Substitutions in a nanobody designed against a DUF960 protein

The target was the DUF960 domain-containing protein from Butyricicoccus pullicaecorum.

Target sequence: MKPRYITCGIQTTIPPWLQTLLWYMRDSMEVSERDYLQIFHLSCDGDRQRIEHTQEQPEYKHIVTIPGEQPVEVKVYIIEDPDHITMLLADEY

Starting nanobody, numbered sequentially along the chain: QVQLVESGGGVVQPGRSLRLSCAASGSTYRIHLMGWYRQAPGKQRELVASIIRIESKTNYADSVKGRFTISRDNSKNTMYLQMNSLKPEDTAVYYCYAVARYFLPGGPLVSGDYWGQGTQVTVSS

This is the structural model for those sequences.
Amino acid sequence: MKPRYITCGIQTTIPPWLQTLLWYMRDSMEVSERDYLQIFHLSCDGDRQRIEHTQEQPEYKHIVTIPGEQPVEVKVYIIEDPDHITMLLADEY
Amino acid sequence: QVQLVESGGGVVQPGRSLRLSCAASGSTYRIHLMGWYRQAPGKQRELVASIIRIESKTNYADSVKGRFTISRDNSKNTMYLQMNSLKPEDTAVYYCYAVARYFLPGGPLVSGDYWGQGTQVTVSS
């Protein structure tokens, strides 16, 4: 398994349980091929956390809405390189 | 490393069209942005159009809006500039440009700029 990293922005903005969920959503994708870039649009749906997970090629979209104490509004990327994987805020890229 | 090769330049009459191509090779999965710059004789090199790989966000110089369209192919390794309604003022050497970005294991973010050799576009009667 490739080593996984998070950026300073993820560490300060995304609670650990949500980080774990985003990794799980990537790992659990039912798709023929995982793209290098996974996109997570985190948004507030009232007091619930909405997570829209997409990739460009092949096209994939999965939406999860769960109860959340403090919903987060931000876009997150997971980018796979040949020897490691990084989770980061979109504005850090 | 990234290498960029342009093609499609030439001599055309005003009002005609040209399509420039830029083929990227090497560590292309690290390309964050590709674009076109141009330099006319006696002028500074200026941005014409750019496209960010993620979400395909585009940017255009005011002088080309509505006439030029930047796009990329499905592989994301080739970028195009469709140049319609060409004017003599568009005469320049057009350079392909790319910014590569990647996180080292554990950070930091590293960036690098890459340039093509240029292709001449001449618009004259």
């Amino acid at each position: 398994m490739k080593p996984r990293y998070i950026t300073c922005g993820i560490q300060t903005t995304i609670p650990p349980w949500l980080q774990t969920l985003l990794w799980y959503m990537r790992d659990s994708m039912e798709v023929s091929e995982r793209d290098y870039l996974q996109i997570f649009h985190l948004s507030c749906d009232g007091d619930r956390q909405r997570i829209e997970h997409t990739q460009e090629q092949p096209e994939y979209k999965h939406i999860v809405t769960i109860p959340g104490e403090q919903p987060v509004e931000v876009k997150v990327y997971i980018i796979e390189d040949p020897d490691h994987i990084t989770m980061l805020l979109a504005d850090e890229y | 490393q990234v290498q960029l090769v342009e093609s499609g330049g030439g001599v055309v009459q005003p009002g005609r069209s040209l399509r420039l191509s830029c083929a990227a090779s090497g560590s292309t999965y690290r390309i964050h942005l590709m674009g076109w710059y141009r330099q006319a004789p006696g002028k500074q090199r200026e941005l014409v159009a750019s496209i960010i790989r993620i979400e395909s966000k585009t940017n255009y110089a005011d002088s080309v809006k509505g006439r030029f369209t930047i796009s990329r192919d499905n592989s994301k390794n080739t970028m195009y500039l469709q140049m319609n309604s060409l004017k003599p003022e568009d005469t320049a050497v057009y350079y392909c440009y790319a910014v590569a970005r990647y996180f080292l294991p554990g950070g930091p973010l590293v960036s690098g700029d890459y340039w093509g050799q240029g292709t001449q576009v001449t618009v004259s009667s």

All structures and effects on binding were computed by structure prediction, and none was measured.

1. Introduced into the starting nanobody, H32Y was a predicted improvement for binding. His32 in CDR1 had rested against Tyr93, the target's C-terminal residue, and Tyr32 kept that partner. The larger ring may have offered more surface for aromatic packing. This variant became the parent sequence.

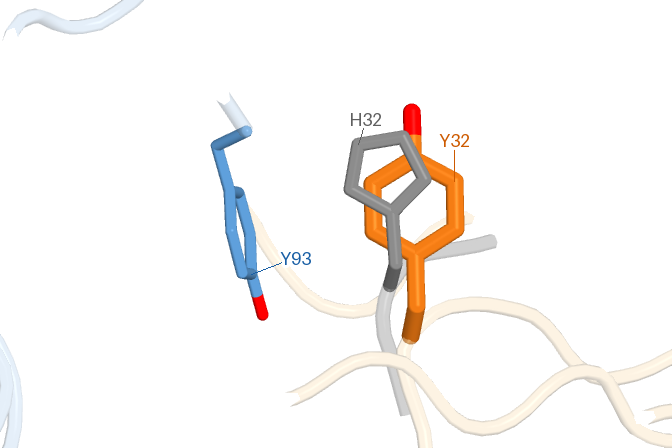
H32Y beside target Tyr93, with the old side chain in gray, the new one in orange and target residues in blue. Here and below, any dashes link polar atoms that lie close in one sampled model; the text counts only contacts that most of the models share.

2. The modelled interaction between the target and the R53S/F103S variant suffered badly, and no reliable complex emerged. In the parent sequence, Arg53 in CDR2 lay against target Tyr36. Phe103 in CDR3 covered target Thr7, Thr86, Leu88 and Glu92, while its backbone hydrogen-bonded to His84. A small, polar serine would be expected to leave that patch uncovered, but the two substitutions could not be separated. Neither was kept.

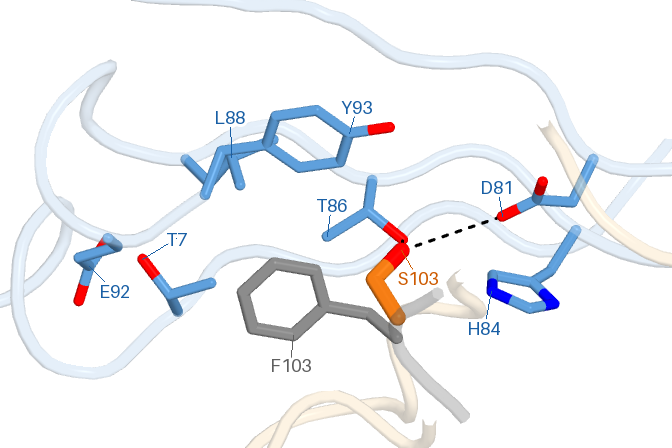
F103S with target Thr7, Asp81, His84, Thr86, Leu88, Glu92 and Tyr93.

3. The predicted affinity of the F103L variant, set against the parent sequence, came out behind. Leu103 retained target Thr86, Leu88 and the backbone hydrogen bond to His84, but gave up Thr7 and Glu92 while picking up Ile79. Elsewhere, binder Arg30 gained a salt bridge to target Asp81. These gains apparently did not make up for the aromatic ring in this background, so Phe103 stayed.

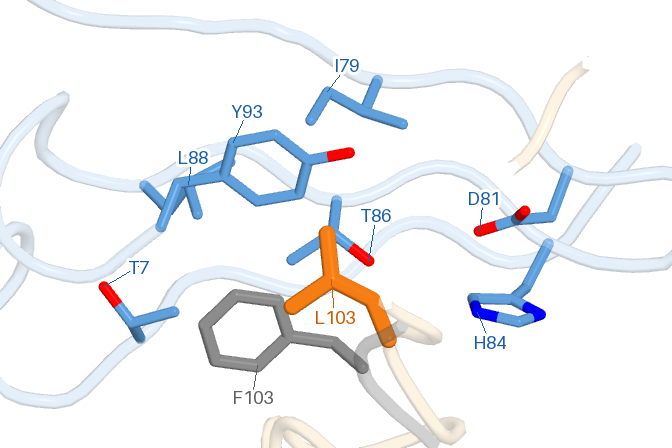
F103L with target Thr7, Ile79, Asp81, His84, Thr86, Leu88 and Tyr93.

4. The I54P/Y102G pair was an improvement for predicted binding. Pro54 in CDR2 met the same target residues as Ile54 had: Leu37, Tyr77 and Tyr93. In CDR3, Tyr102 had made no lasting contact, and Gly102 only grazed target Tyr93. The contacts did little to explain the gain. Proline restricts a backbone and glycine frees it, so either might have helped its loop settle. Both were carried forward.

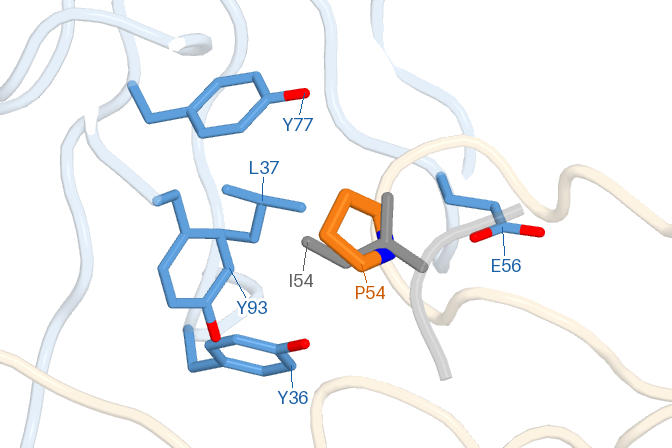
I54P with target Tyr36, Leu37, Glu56, Tyr77 and Tyr93.

5. The computed interaction between the target and the F103L variant of this new parent sequence was essentially unaffected. Leu103 now lay against target Ile79, Leu88 and Tyr93 and kept the backbone hydrogen bond to His84. It lost Thr7, Thr86 and Glu92, and binder Arg101 stopped packing against Tyr93. The exchange seemed to balance, which suggested that the cost of leucine depended on the surrounding loops. The parent sequence was retained.

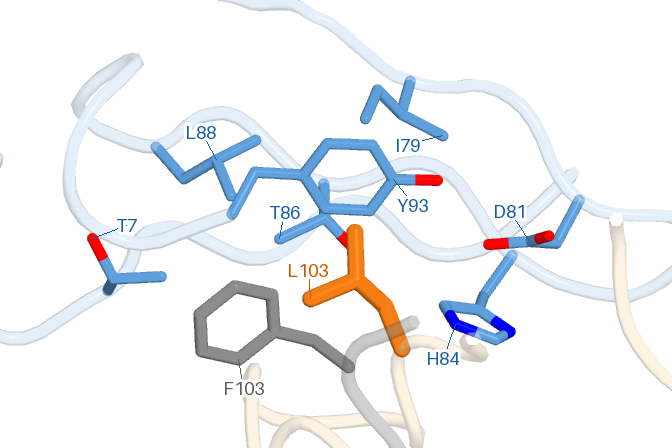
F103L with target Thr7, Ile79, Asp81, His84, Thr86, Leu88 and Tyr93.

6. Set against the parent sequence, the V99T/F103L variant came out about even in predicted affinity. Neither valine nor the similarly shaped threonine at CDR3 position 99 engaged the target steadily, and Leu103 repeated its contacts from variant 5. The added hydroxyl thus appeared to matter little. Neither substitution was adopted.

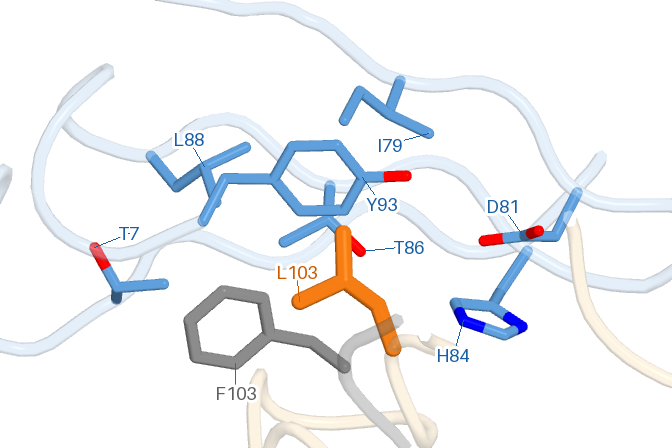
F103L with target Thr7, Ile79, Asp81, His84, Thr86, Leu88 and Tyr93.

7. Introduced together, R53S/V99T/F103L were a severe setback for predicted binding, leaving the nanobody without a dependable placement. Only R53S distinguished this sequence from variant 6, which pointed to Ser53 as the cause in this background. Yet Arg53 had merely brushed target Tyr36 and Glu56 in the parent sequence, so lost contacts were a poor explanation. An effect on the shape of CDR2 was possible. The variant was discarded.

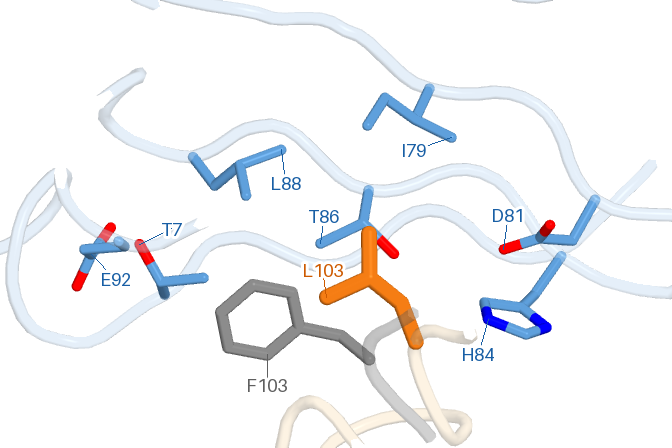
F103L with target Thr7, Ile79, Asp81, His84, Thr86, Leu88 and Glu92.

8. The predicted interaction between the target and the F103R variant suffered greatly, with no credible bound arrangement. Phe103 had sat on a largely uncharged patch that included the target's strand residues Thr86 and Leu88. Arginine probably fared poorly because its charged group is costly to bury there, even with target Glu92 nearby. Phe103 was kept.

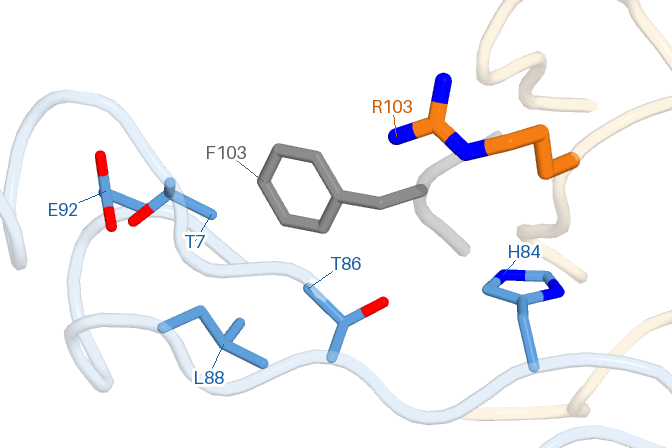
F103R, with the variant laid onto the earlier design's pose, near target Thr7, His84, Thr86, Leu88 and Glu92.

9. The modelled affinity of the R30G/Y32R/L104M variant came out far behind that of the parent sequence, and its position on the target was unresolved. Arg30 in CDR1 had leaned on target Tyr36, hydrogen-bonded to the Glu80 backbone and formed a salt bridge with Asp81. Glycine could replace none of this. Y32R also removed the ring next to target Tyr93, while Leu104 in CDR3 had only skimmed target His84. The CDR1 changes were the likelier causes, though neither was isolated. None was kept.

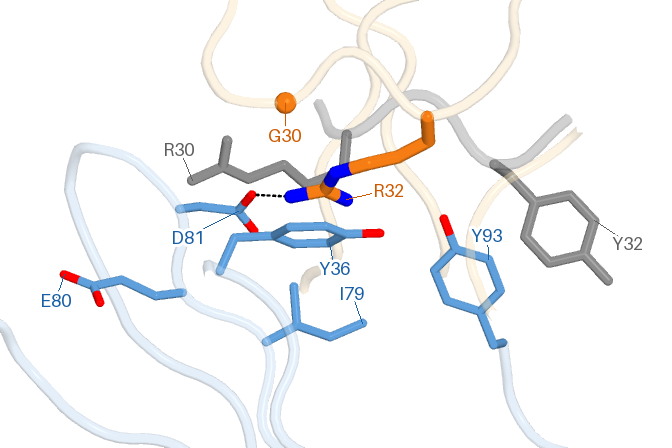
R30G and Y32R with target Tyr36, Ile79, Glu80, Asp81 and Tyr93.

10. Introduced into the parent sequence, R53T/F103L was a predicted improvement for binding. Thr53, like Arg53, made only glancing contact with target Tyr36 and Glu56. Leu103 again met target Ile79, Leu88 and Tyr93, and binder Arg101 again lost its packing with Tyr93. Binder Glu55 newly settled against target Tyr77. Since F103L alone had been neutral in variant 5, the gain pointed to Thr53, perhaps through a small adjustment of CDR2. Both substitutions entered the parent sequence.

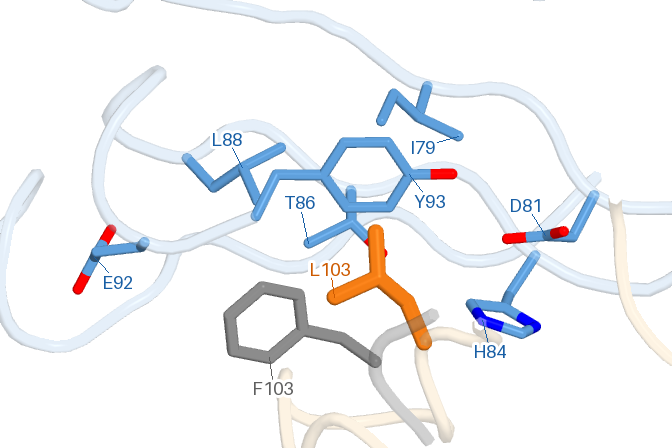
F103L with target Ile79, Asp81, His84, Thr86, Leu88, Glu92 and Tyr93.

11. The computed interaction between the target and the R30A/L104P variant suffered heavily, and no convincing complex formed. Alanine lacked the reach and charge with which Arg30 had engaged target Tyr36, Glu80 and Asp81. Leu104 had scarcely met target His84, but a proline just before binder Pro105 could have distorted CDR3. Either change might have been responsible, and both were dropped.

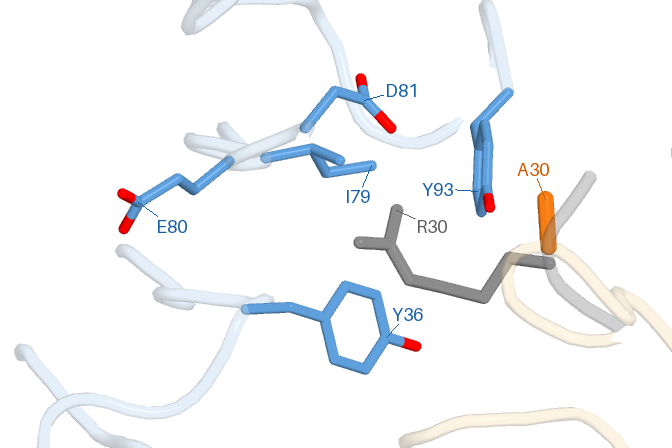
R30A, with the variant laid onto the earlier design's pose, near target Tyr36, Ile79, Glu80, Asp81 and Tyr93.

12. In predicted affinity, the R30K/L103K variant fell far behind the parent sequence, with no trustworthy binding mode. Lys30 preserved the positive charge but lacked the flat guanidinium group that lets arginine bridge several partners. Lys103 put a charge where leucine had contacted target Ile79, Leu88 and Tyr93, echoing F103R. Both were plausible liabilities, and the parent sequence stood.

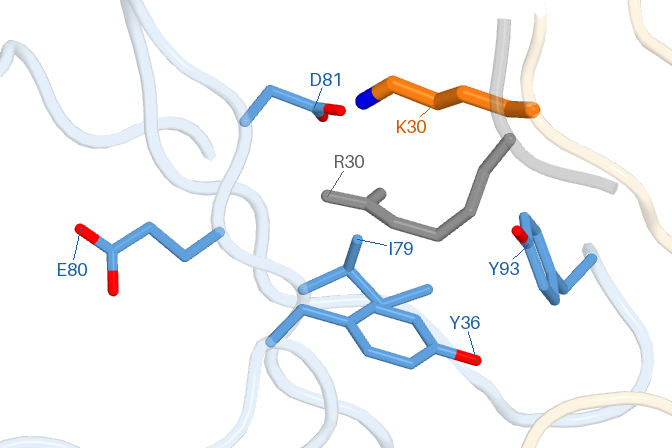
R30K, with the variant laid onto the earlier design's pose, near target Tyr36, Ile79, Glu80, Asp81 and Tyr93.

13. The P54F/P105S pair was a large setback for modelled binding, and the nanobody moved to a different pose. Pro54 had nestled against target Tyr77 and Tyr93, whereas Phe54 landed on Thr20, Leu21 and Tyr24. Pro105 in CDR3 had rested on target Tyr5 and His84, whereas Ser105 found no regular partner. Excess bulk at 54 or the lost ring at 105 could have undone the original fit. Both prolines were retained.

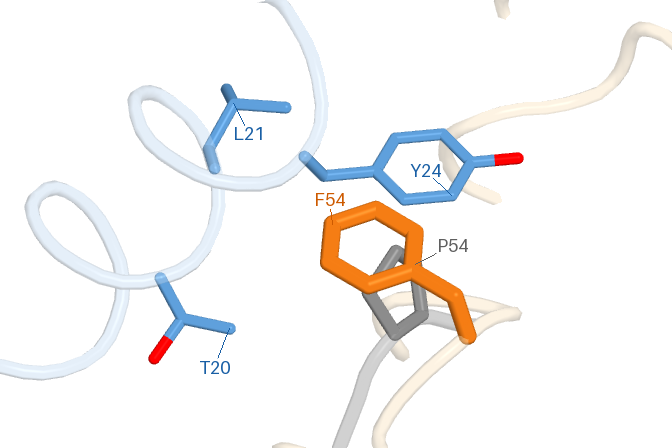
P54F, with the old binder laid onto the new pose, near target Thr20, Leu21 and Tyr24.

14. The predicted interaction between the target and the L33E/T53S/G112Y variant benefited. Position 33 in CDR1 and position 112 in CDR3 had no persistent target contact before or after. Ser53 still brushed target Glu56 but no longer Tyr36. Binder Glu55 lost its packing against target Tyr77, while binder Lys57 ceased to sit near target Lys75. Relief of that like-charge repulsion may have helped, but no single substitution could be credited. Serine at 53, present in variants 2 and 7, was evidently tolerated in this setting. All three were carried forward.

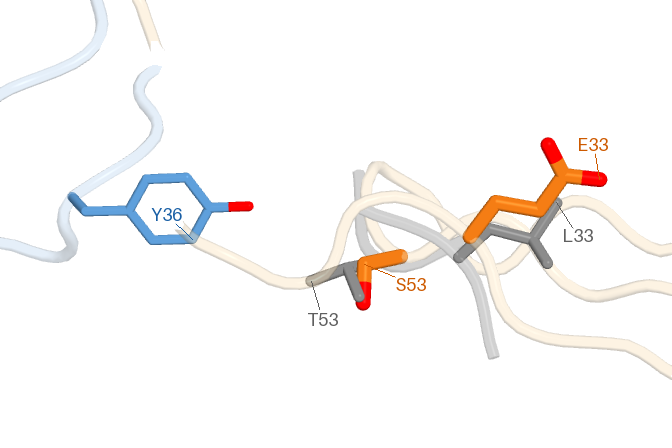
T53S and L33E with target Tyr36.

15. The computed affinity of the R30K/R101I variant, set against the parent sequence, came out far behind, and the model could not place it with confidence. Lysine again replaced the arginine that had engaged target Tyr36, Glu80 and Asp81. In CDR3, Arg101 had hydrogen-bonded to the backbone of target Tyr93, which an isoleucine side chain cannot do. The two effects were inseparable, and both arginines stayed.

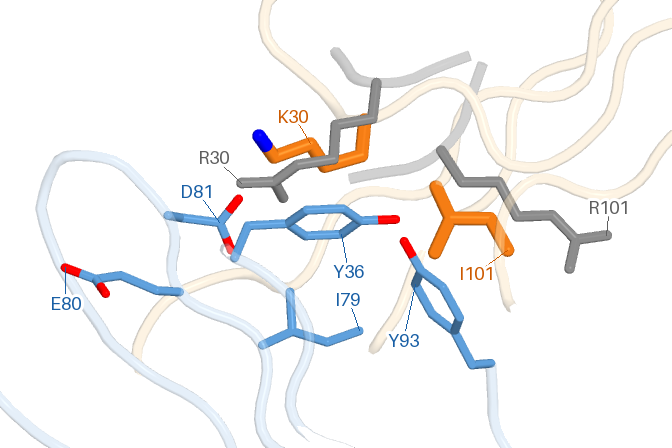
R30K and R101I with target Tyr36, Ile79, Glu80, Asp81 and Tyr93.

16. Introduced alone, E55M was a major setback for predicted binding. Glu55 in CDR2 had lain against target Ile39 and Lys75, forming a salt bridge with Lys75 and a hydrogen bond with Tyr77. Met55 kept the Ile39 contact and a backbone hydrogen bond to target Glu56, against which it also packed, but lost Lys75 and Tyr77. Binder Pro54 regained target Leu37. The extra nonpolar contact apparently could not replace the carboxylate, so Glu55 was kept.

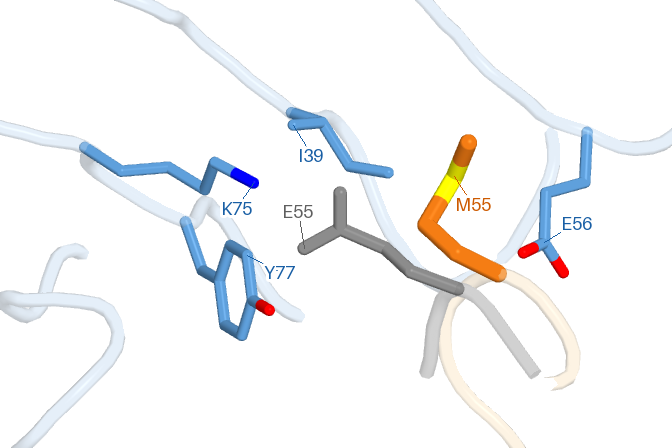
E55M with target Ile39, Glu56, Lys75 and Tyr77.

The best design was variant 14, which carried H32Y/L33E/R53S/I54P/Y102G/F103L/G112Y relative to the start. It had a confidently modelled interface and was predicted to bind far better than the starting nanobody.

Final sequence: QVQLVESGGGVVQPGRSLRLSCAASGSTYRIYEMGWYRQAPGKQRELVASIISPESKTNYADSVKGRFTISRDNSKNTMYLQMNSLKPEDTAVYYCYAVARGLLPGGPLVSYDYWGQGTQVTVSS

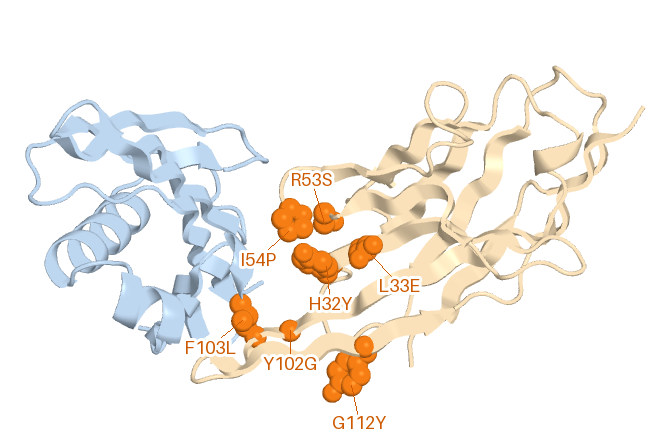
The whole final complex, with the target in pale blue, the binder in pale orange and side chains that differ from the start as orange spheres.

The predictions favored a binder that combined nonpolar packing with well-placed charges. Position 103 called for a hydrophobic side chain, leucine or phenylalanine, over the target strands around Leu88, with its backbone bonded to His84. Position 55 called for an acidic group facing target Lys75 and Tyr77. Arginine was favored at 30, reaching target Tyr36, Glu80 and Asp81: every variant replacing it lost its pose, although each also carried other changes.

Target Tyr93 was a hub, surrounded by binder Tyr32, Pro54, Leu103 and Leu109, with Arg101 bonded to its backbone. There the predictions preferred tyrosine to histidine at 32 and were consistent with a compact nonpolar residue at 54. Binder Pro105 completed the interface against target Tyr5 and His84.

The clearest things to avoid were a positive charge at 103 and loss of the carboxylate at 55. Replacing Arg30, Arg101 or the prolines at 54 and 105 looked risky on the weaker evidence of combined substitutions. Serine at 53 and leucine at 103 fared differently in different backgrounds, so the predictions favored judging each alongside the rest of the sequence.